# Designing a minibinder against a PX domain-containing protein

The target is a PX domain-containing protein from ray-finned fish (Actinopteri). Its site consists of a helical surface and neighbouring loops.

Target sequence: MPMPRQLRDESDFDQLPHNIPISATIADIEEKKGFIDYFLFVIEVRTKGGGKYLIYRRYRDYFNLHQMLESRYSPEDPERPGPNTCTMPSLPGKIFLGNKREIAESRIPELNTYMKRLLGLPTWLLLDEALQMFFYQTEQDRQHQPRALRRLRPPHPKSVSTPPTLHTY

Starting binder, 68 residues: EIYTAEEMKIISKLEIEGEKVLKQPGLSGAEKAIKFINSISPEDMDIILNNPKLLKLFIDFIKKLLAQ

Modelled complex:
């Protein structure tokens, strides 16, 4: 019963700081009005040490991260990869300009998969500055108003359910 | 519309400049449009004018500002 080679990276993982992101999932999307309207993905990040926080990223942020990682780490020759190279996961989707909720919602599973694959990369790559800048909470993220109260939309008619708790304030 | 990475660099600059102009108080739509057009470097303008997708988008942005 062979162990995959990547399980040996678990001892290197144990040496990483407690604040290293280990999972990230899109919990919601928020419409943002501006000169160009767009959607922010509300991402819950979990850390090695058990911490949890929210970050707010638009699709362009994923695109820029991906371009940076490809530039730094993709082998010039996939058949003859050099040291310090790694094949990046694919970033699905095309670059659209616009603000259609259906498009943003359709990207959620693909972006969740992309983030899962990024955070599953070899441990030496998890310390990359661009990954840290994307997944670490910024001051702007900390100043963002939580959306808990703005989520009080009625359920869709197809999915009738008991209302949540009656407790308020 | 689908855009290349190079096209998106231009679009990002246009978004930044358009946002700046939208935030300026006391300007008419025409004044906002003129400021927006004047904020674009000659190099970027040449790229926009020679790319039909970017040109259409640029015109749509001007129309948005004029409607202010």
């Amino acid at each position: 019963m062979p162990m995959p080679r990547q399980l040996r990276d678990e001892s290197d993982f144990d040496q990483l700081p407690h604040n290293i992101p280990i999972s990230a999932t899109i919990a919601d999307i928020e419409e943002k009005k501006g000169f160009i309207d767009y959607f922010l993905f509300v991402i819950e990040v979990r850390t090695k040490g058990g911490g949890k926080y929210l970050i707010y990223r638009r699709y362009r942020d994923y695109f820029n991260l991906h371009q940076m990682l490809e530039s730094r780490y993709s082998p010039e020759d996939p058949e003859r990869p050099g040291p310090n190279t790694c094949t990046m996961p694919s970033l699905p989707g095309k670059i659209f300009l616009g603000n259609k909720r259906e498009i943003a919602e359709s990207r959620i599973p693909e972006l969740n998969t992309y983030m899962k694959r990024l955070l599953g990369l070899p441990t030496w790559l998890l310390l990359d500055e661009a990954l840290q800048m994307f997944f670490y909470q910024t001051e702007q993220d900390r100043q963002h108003q939580p959306r808990a109260l703005r989520r009080l939309r009625p359920p869709h008619p197809k999915s009738v359910s008991t209302p949540p708790t009656l407790h308020t304030y | 519309e689908i855009y290349t990475a190079e096209e998106m660099k231009i679009i990002s600059k246009l978004e930044i400049e358009g946002e700046k102009v939208l935030k300026q108080p006391g300007l008419s739509g025409a004044e906002k449009a003129i400021k927006f057009i004047n904020s674009i470097s000659p190099e970027d303008m040449d790229i926009i004018l020679n790319n039909p997708k970017l040109l259409k988008l640029f015109i749509d942005f001007i129309k948005k500002l004029l409607a202010q």

On the target, one loop carries Gly34, Phe35 and Ile36, and another runs from Lys94 to Leu97. Arg58 leads into a helix bearing Tyr59, Arg60, Phe63 and Gln67.

All structures and binding outcomes here are computed predictions, not measurements. Each variant is compared with the working design, the best so far, and every replacement is in the binder.

## Variant 1

Problem: Leu22, Phe36 and Phe61, from three binder helices, all touch target Phe35, and Phe61 also meets target Ile36. Would Leu22Glu + Phe36Pro + Phe61Leu hurt binding?

Solution: Yes, it is predicted to hurt badly, and no reliable complex emerges. Lost hydrophobic packing or a proline-distorted helix could be responsible, but the effects cannot be separated.

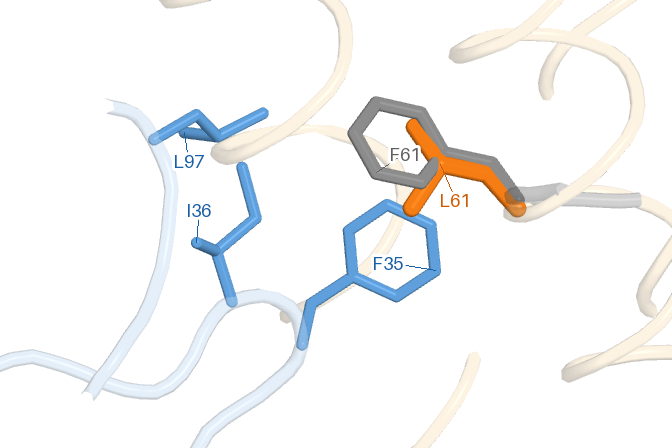
Phe61Leu, overlaid on the working design's pose near target Phe35, Ile36 and Leu97, with the old side chain gray, the new orange and the target blue. Here and below, any dashes link polar atoms that lie close in one sampled model; only those that persist from model to model count as bonds in the text.

## Variant 2

Problem: Ile11 in helix 1 rests on target Leu97, while Leu22 and Leu65 meet target Phe35. Does Ile11Met + Leu22Val + Leu65Lys improve affinity?

Solution: No, predicted affinity drops sharply, and the binder's placement becomes uncertain. A smaller side chain and a new charge may both suit target Phe35 poorly, though neither is tested alone.

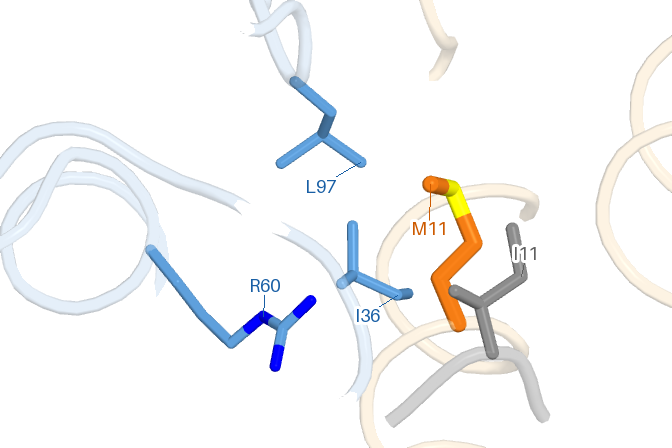
Ile11Met with target Ile36, Arg60 and Leu97.

## Variant 3

Problem: Glu15 in helix 1 forms salt bridges with target Arg58 and Arg60 and touches target Ile36. Is Glu15Gly cause for worry?

Solution: Yes, binding is predicted to worsen greatly, with no dependable arrangement of the pair. Glycine cannot balance the arginines' charge, and its flexibility may also loosen the helix.

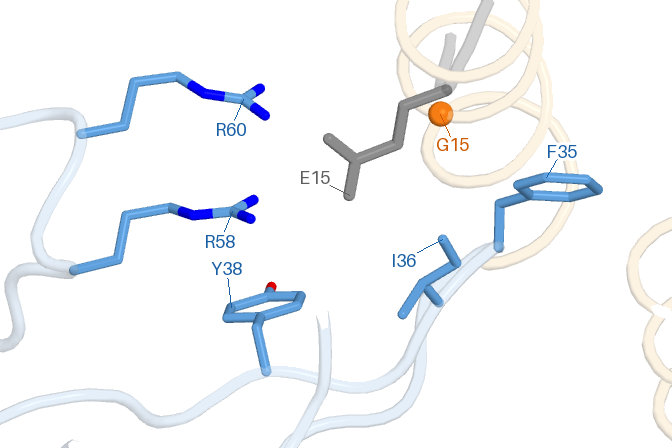
Glu15Gly with target Phe35, Ile36, Arg58 and Arg60.

## Variant 4

Problem: Leu22 in helix 1 lies against target Phe35. Would Leu22Lys weaken the binder's hold?

Solution: Yes, a far weaker hold is expected, and the binder finds no convincing position. This replacement is damaging by itself, which suggests that the target's ring favors a nonpolar neighbour here.

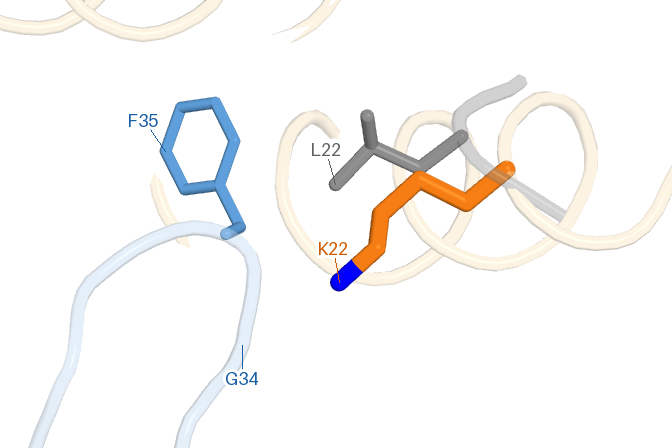
Leu22Lys with target Gly34 and Phe35.

## Variant 5

Problem: Lys64 in helix 4 hydrogen-bonds to the backbone of target Gly34 and Phe35 and leans on the latter. Does Lys64Tyr raise affinity?

Solution: No, computed affinity falls steeply, leaving no trustworthy contacts to inspect. A rigid ring probably cannot reach the loop's backbone as lysine's flexible chain does.

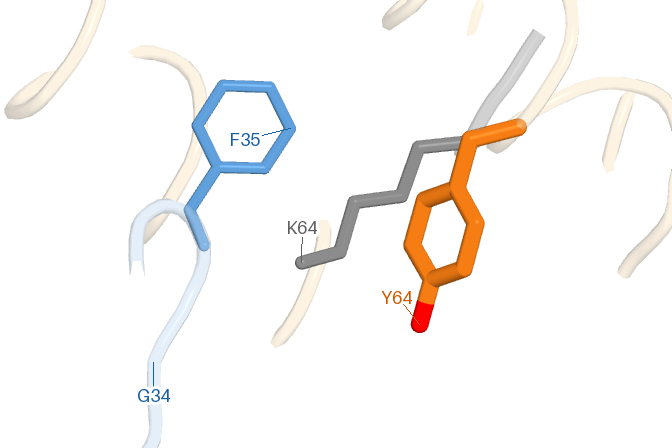
Lys64Tyr, overlaid on the working design's pose near target Gly34 and Phe35.

## Variant 6

Problem: Tyr3, in the opening loop, shares a backbone hydrogen bond with target Ile95 and touches target Leu97. Met8 meets target Ile95, and Leu65 meets target Phe35. Might Tyr3Phe + Met8Phe + Leu65Ile wreck binding?

Solution: No, it is predicted to enhance binding, and all three replacements enter the working design. Phe3 and Ile65 keep the old contacts, while Phe8 adds target Tyr59, Arg60 and Phe63. Binder Lys9 gains contact with target Phe63, and binder Glu19 loses its hydrogen bond to target Phe35. The broader packing of Phe8 is a plausible cause, although this variant does not isolate it.

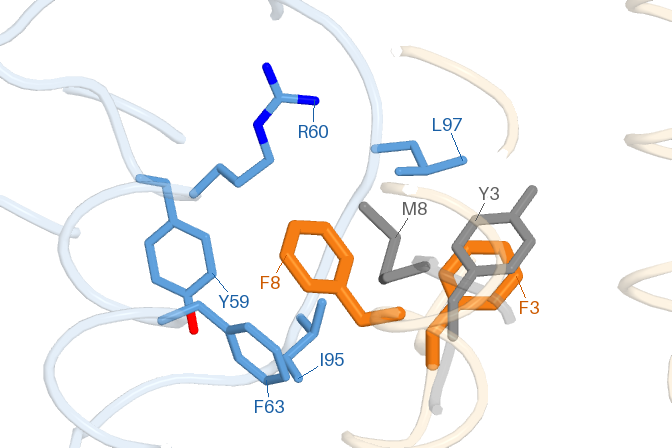
Met8Phe and Tyr3Phe with target Tyr59, Arg60, Phe63, Ile95 and Leu97.

## Variant 7

Problem: Phe8 sits between the target's helix and its Ile95. Lys9 touches target Phe63 and hydrogen-bonds to target Gln67, and Leu57 meets target Leu97. Would Phe8Ala + Lys9Tyr + Leu57Ile hurt binding?

Solution: Yes, the predicted harm is large, and no credible complex forms. Alanine probably leaves the ring's space empty, but the other replacements may contribute.

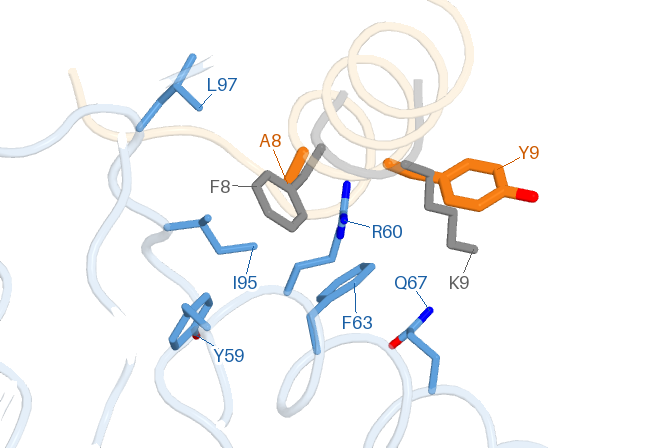
Phe8Ala and Lys9Tyr with target Tyr59, Arg60, Phe63, Gln67 and Ile95.

## Variant 8

Problem: Ile65 in helix 4 rests against target Phe35. Does Ile65Gly improve affinity?

Solution: No, modelled affinity drops. Gly65 makes no lasting contact with the target, so lost hydrophobic cover for the ring is the likely cost.

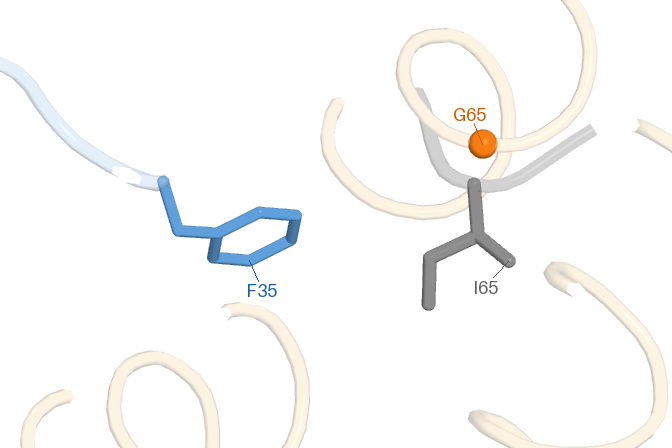
Ile65Gly with target Phe35.

## Variant 9

Problem: Gly18 in helix 1 only grazes target Phe35. Should Gly18Val worry us?

Solution: Yes, binding is predicted to worsen. Yet Val18 now presses on target Phe35, and binder Glu19 gains salt bridges with target Arg58 and Arg60. These added contacts do not explain the decline.

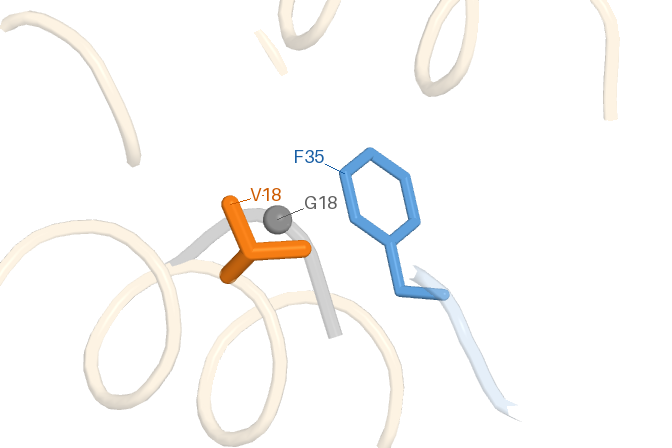
Gly18Val with target Phe35.

## Variant 10

Problem: Ile2 touches target Lys94 and Phe96, Ile16 has no consistent partner, and Lys64 hydrogen-bonds to and rests on target Phe35. Would Ile2Leu + Ile16Lys + Lys64Arg hurt binding?

Solution: Yes, it is predicted to hurt greatly. The contacts do not show why: Leu2 keeps the same partners, Lys16 stays unengaged, and Arg64 adds a backbone bond to target Gly34. Repulsion between Lys16 and the target's arginines is one untested possibility.

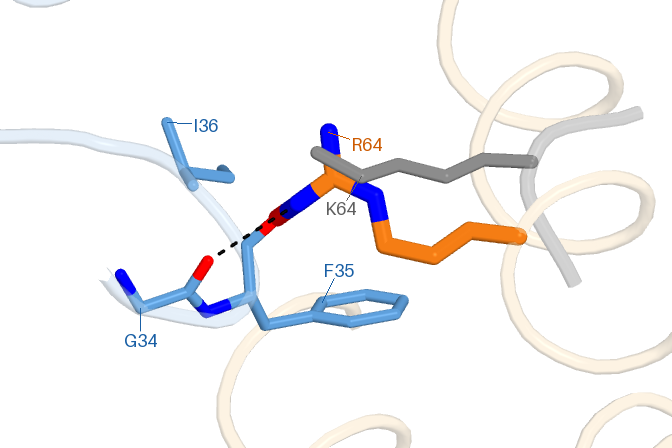
Lys64Arg with target Gly34, Phe35 and Ile36.

## Variant 11

Problem: Lys64 lies along target Phe35 and donates a hydrogen bond to its backbone. Does Lys64Glu raise affinity?

Solution: No, predicted affinity is far lower. Glu64 still touches target Phe35, but the hydrogen bond is gone. A carboxylate cannot donate to a backbone carbonyl, which probably accounts for the loss.

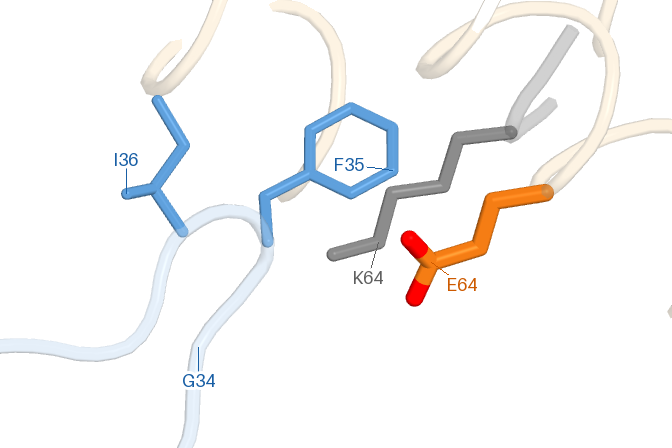
Lys64Glu with target Gly34, Phe35 and Ile36.

## Variant 12

Problem: Phe3 engages target Ile95 and Leu97, Lys9 meets target Phe63 and Gln67, and Leu57 in helix 4 touches target Leu97. Might Phe3Tyr + Lys9Tyr + Leu57Lys wreck binding?

Solution: Yes, binding is expected to be much worse. Tyr3 preserves its contacts, but Tyr9 loses target Gln67 and Lys57 scarcely reaches target Leu97. Either loss could matter.

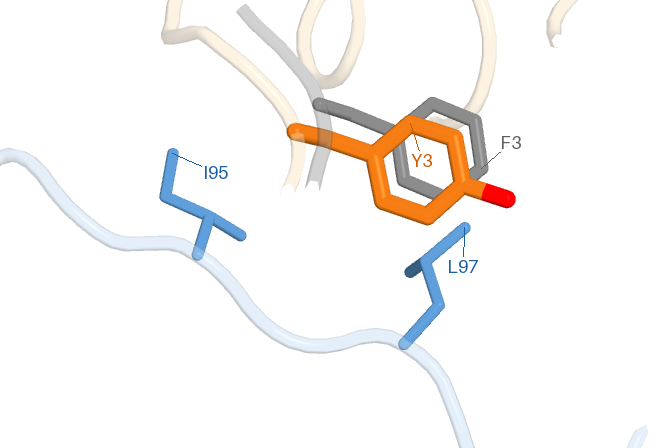
Phe3Tyr with target Ile95 and Leu97.

## Variant 13

Problem: Glu15 pairs with target Arg58 and Arg60 and touches target Phe35 and Ile36. Would Glu15Asp hurt binding?

Solution: No, it is predicted to help greatly, and Asp15 joins the working design. It keeps both salt bridges and the packing on target Ile36, gives up target Phe35, and gains a hydrogen bond to the Ile36 backbone. Being one carbon shorter apparently lets the acid serve the loop and both arginines at once.

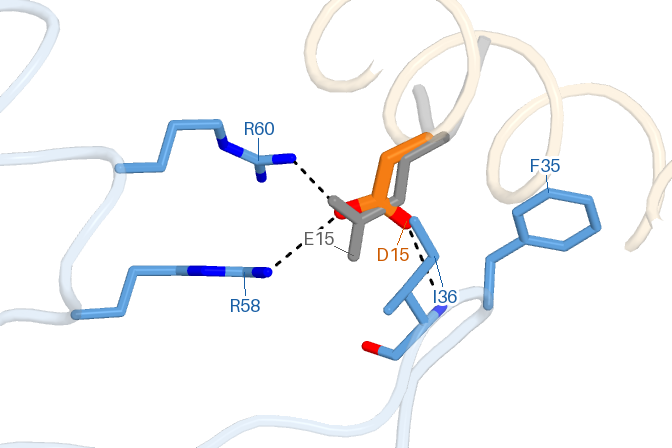
Glu15Asp with target Phe35, Ile36, Arg58 and Arg60.

## Variant 14

Problem: Phe3 pairs its backbone with target Ile95 and rests on target Leu97. Does Phe3Tyr alone improve affinity?

Solution: No, predicted affinity is about steady, and Phe3 stays. The contacts are unchanged, presumably because neither the backbone bond nor the packing depends on a hydroxyl.

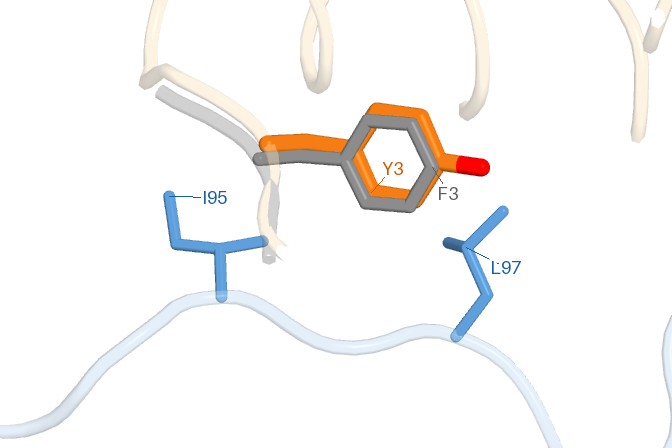
Phe3Tyr beside target Ile95 and Leu97.

## Variant 15

Problem: Phe8 in helix 1 now touches target Tyr59, Arg60, Phe63, Ile95 and Leu97. Is Phe8Tyr cause for worry?

Solution: No, it seems to leave modelled binding alone, and Phe8 stays. Tyr8 reaches the same residues, suggesting that either ring fits.

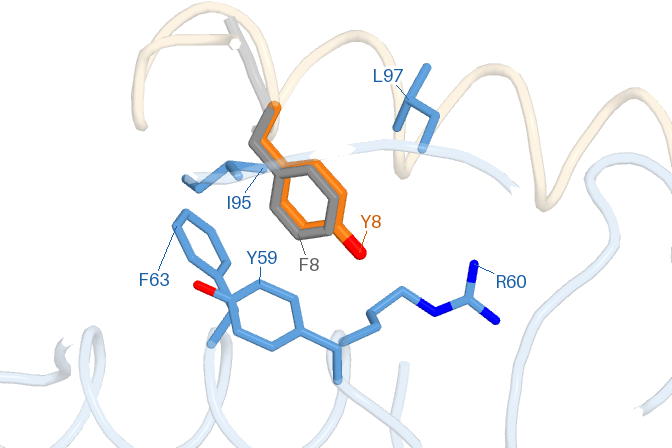
Phe8Tyr with target Tyr59, Arg60, Phe63, Ile95 and Leu97.

## Variant 16

Problem: Phe8 spans from the target's helix to its Ile95 and Leu97. Would Phe8Met, restoring the starting residue, hurt binding?

Solution: Yes, it is predicted to hurt. Met8 loses target Tyr59 and Arg60, although binder Glu19 gains a salt bridge with that arginine. This single replacement supports the inference that a broad ring fills the space better than a slender chain.

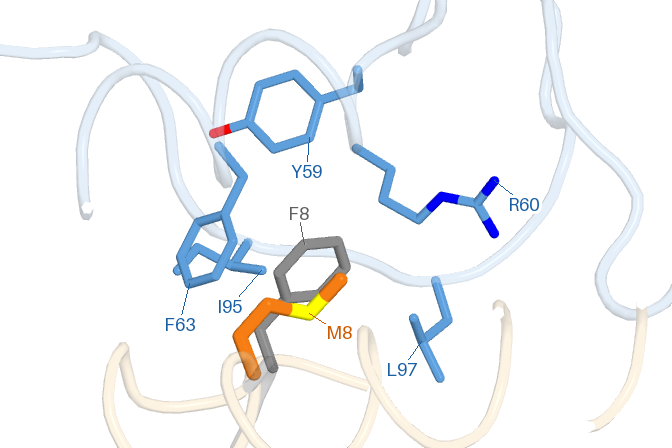
Phe8Met with target Tyr59, Arg60, Phe63, Ile95 and Leu97.

## What this target wants from a binder

The best design carries Tyr3Phe + Met8Phe + Glu15Asp + Leu65Ile. It is predicted to bind far better than the start, with a confidently modelled interface.

Final sequence: EIFTAEEFKIISKLDIEGEKVLKQPGLSGAEKAIKFINSISPEDMDIILNNPKLLKLFIDFIKKILAQ

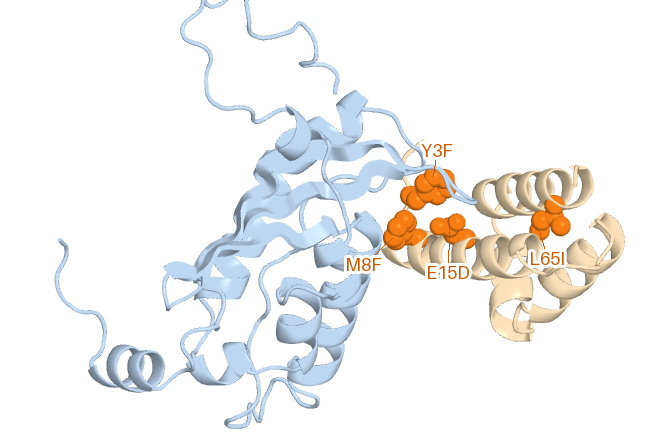
The final complex, with the target pale blue, the binder pale orange and side chains that differ from the start as orange spheres.

The predictions favor an acid at binder position 15, preferably aspartate, to engage target Arg58, Arg60 and the Ile36 backbone. At position 8 they favor phenylalanine or tyrosine, bridging the target's helix and its Ile95 loop.

Around target Phe35, they favor nonpolar side chains at binder positions 22 and 65, with lysine at 64 as a hydrogen-bond donor. Position 3 accepts phenylalanine or tyrosine. Binder Ile2, Lys9, Ile11, Leu57 and Phe61 also line the interface, but they change only in combinations, so their individual importance is uncertain.

The predictions argue against glycine at 15 or 65, lysine at 22, tyrosine or glutamate at 64, and valine at 18, where extra contacts accompany weaker computed binding.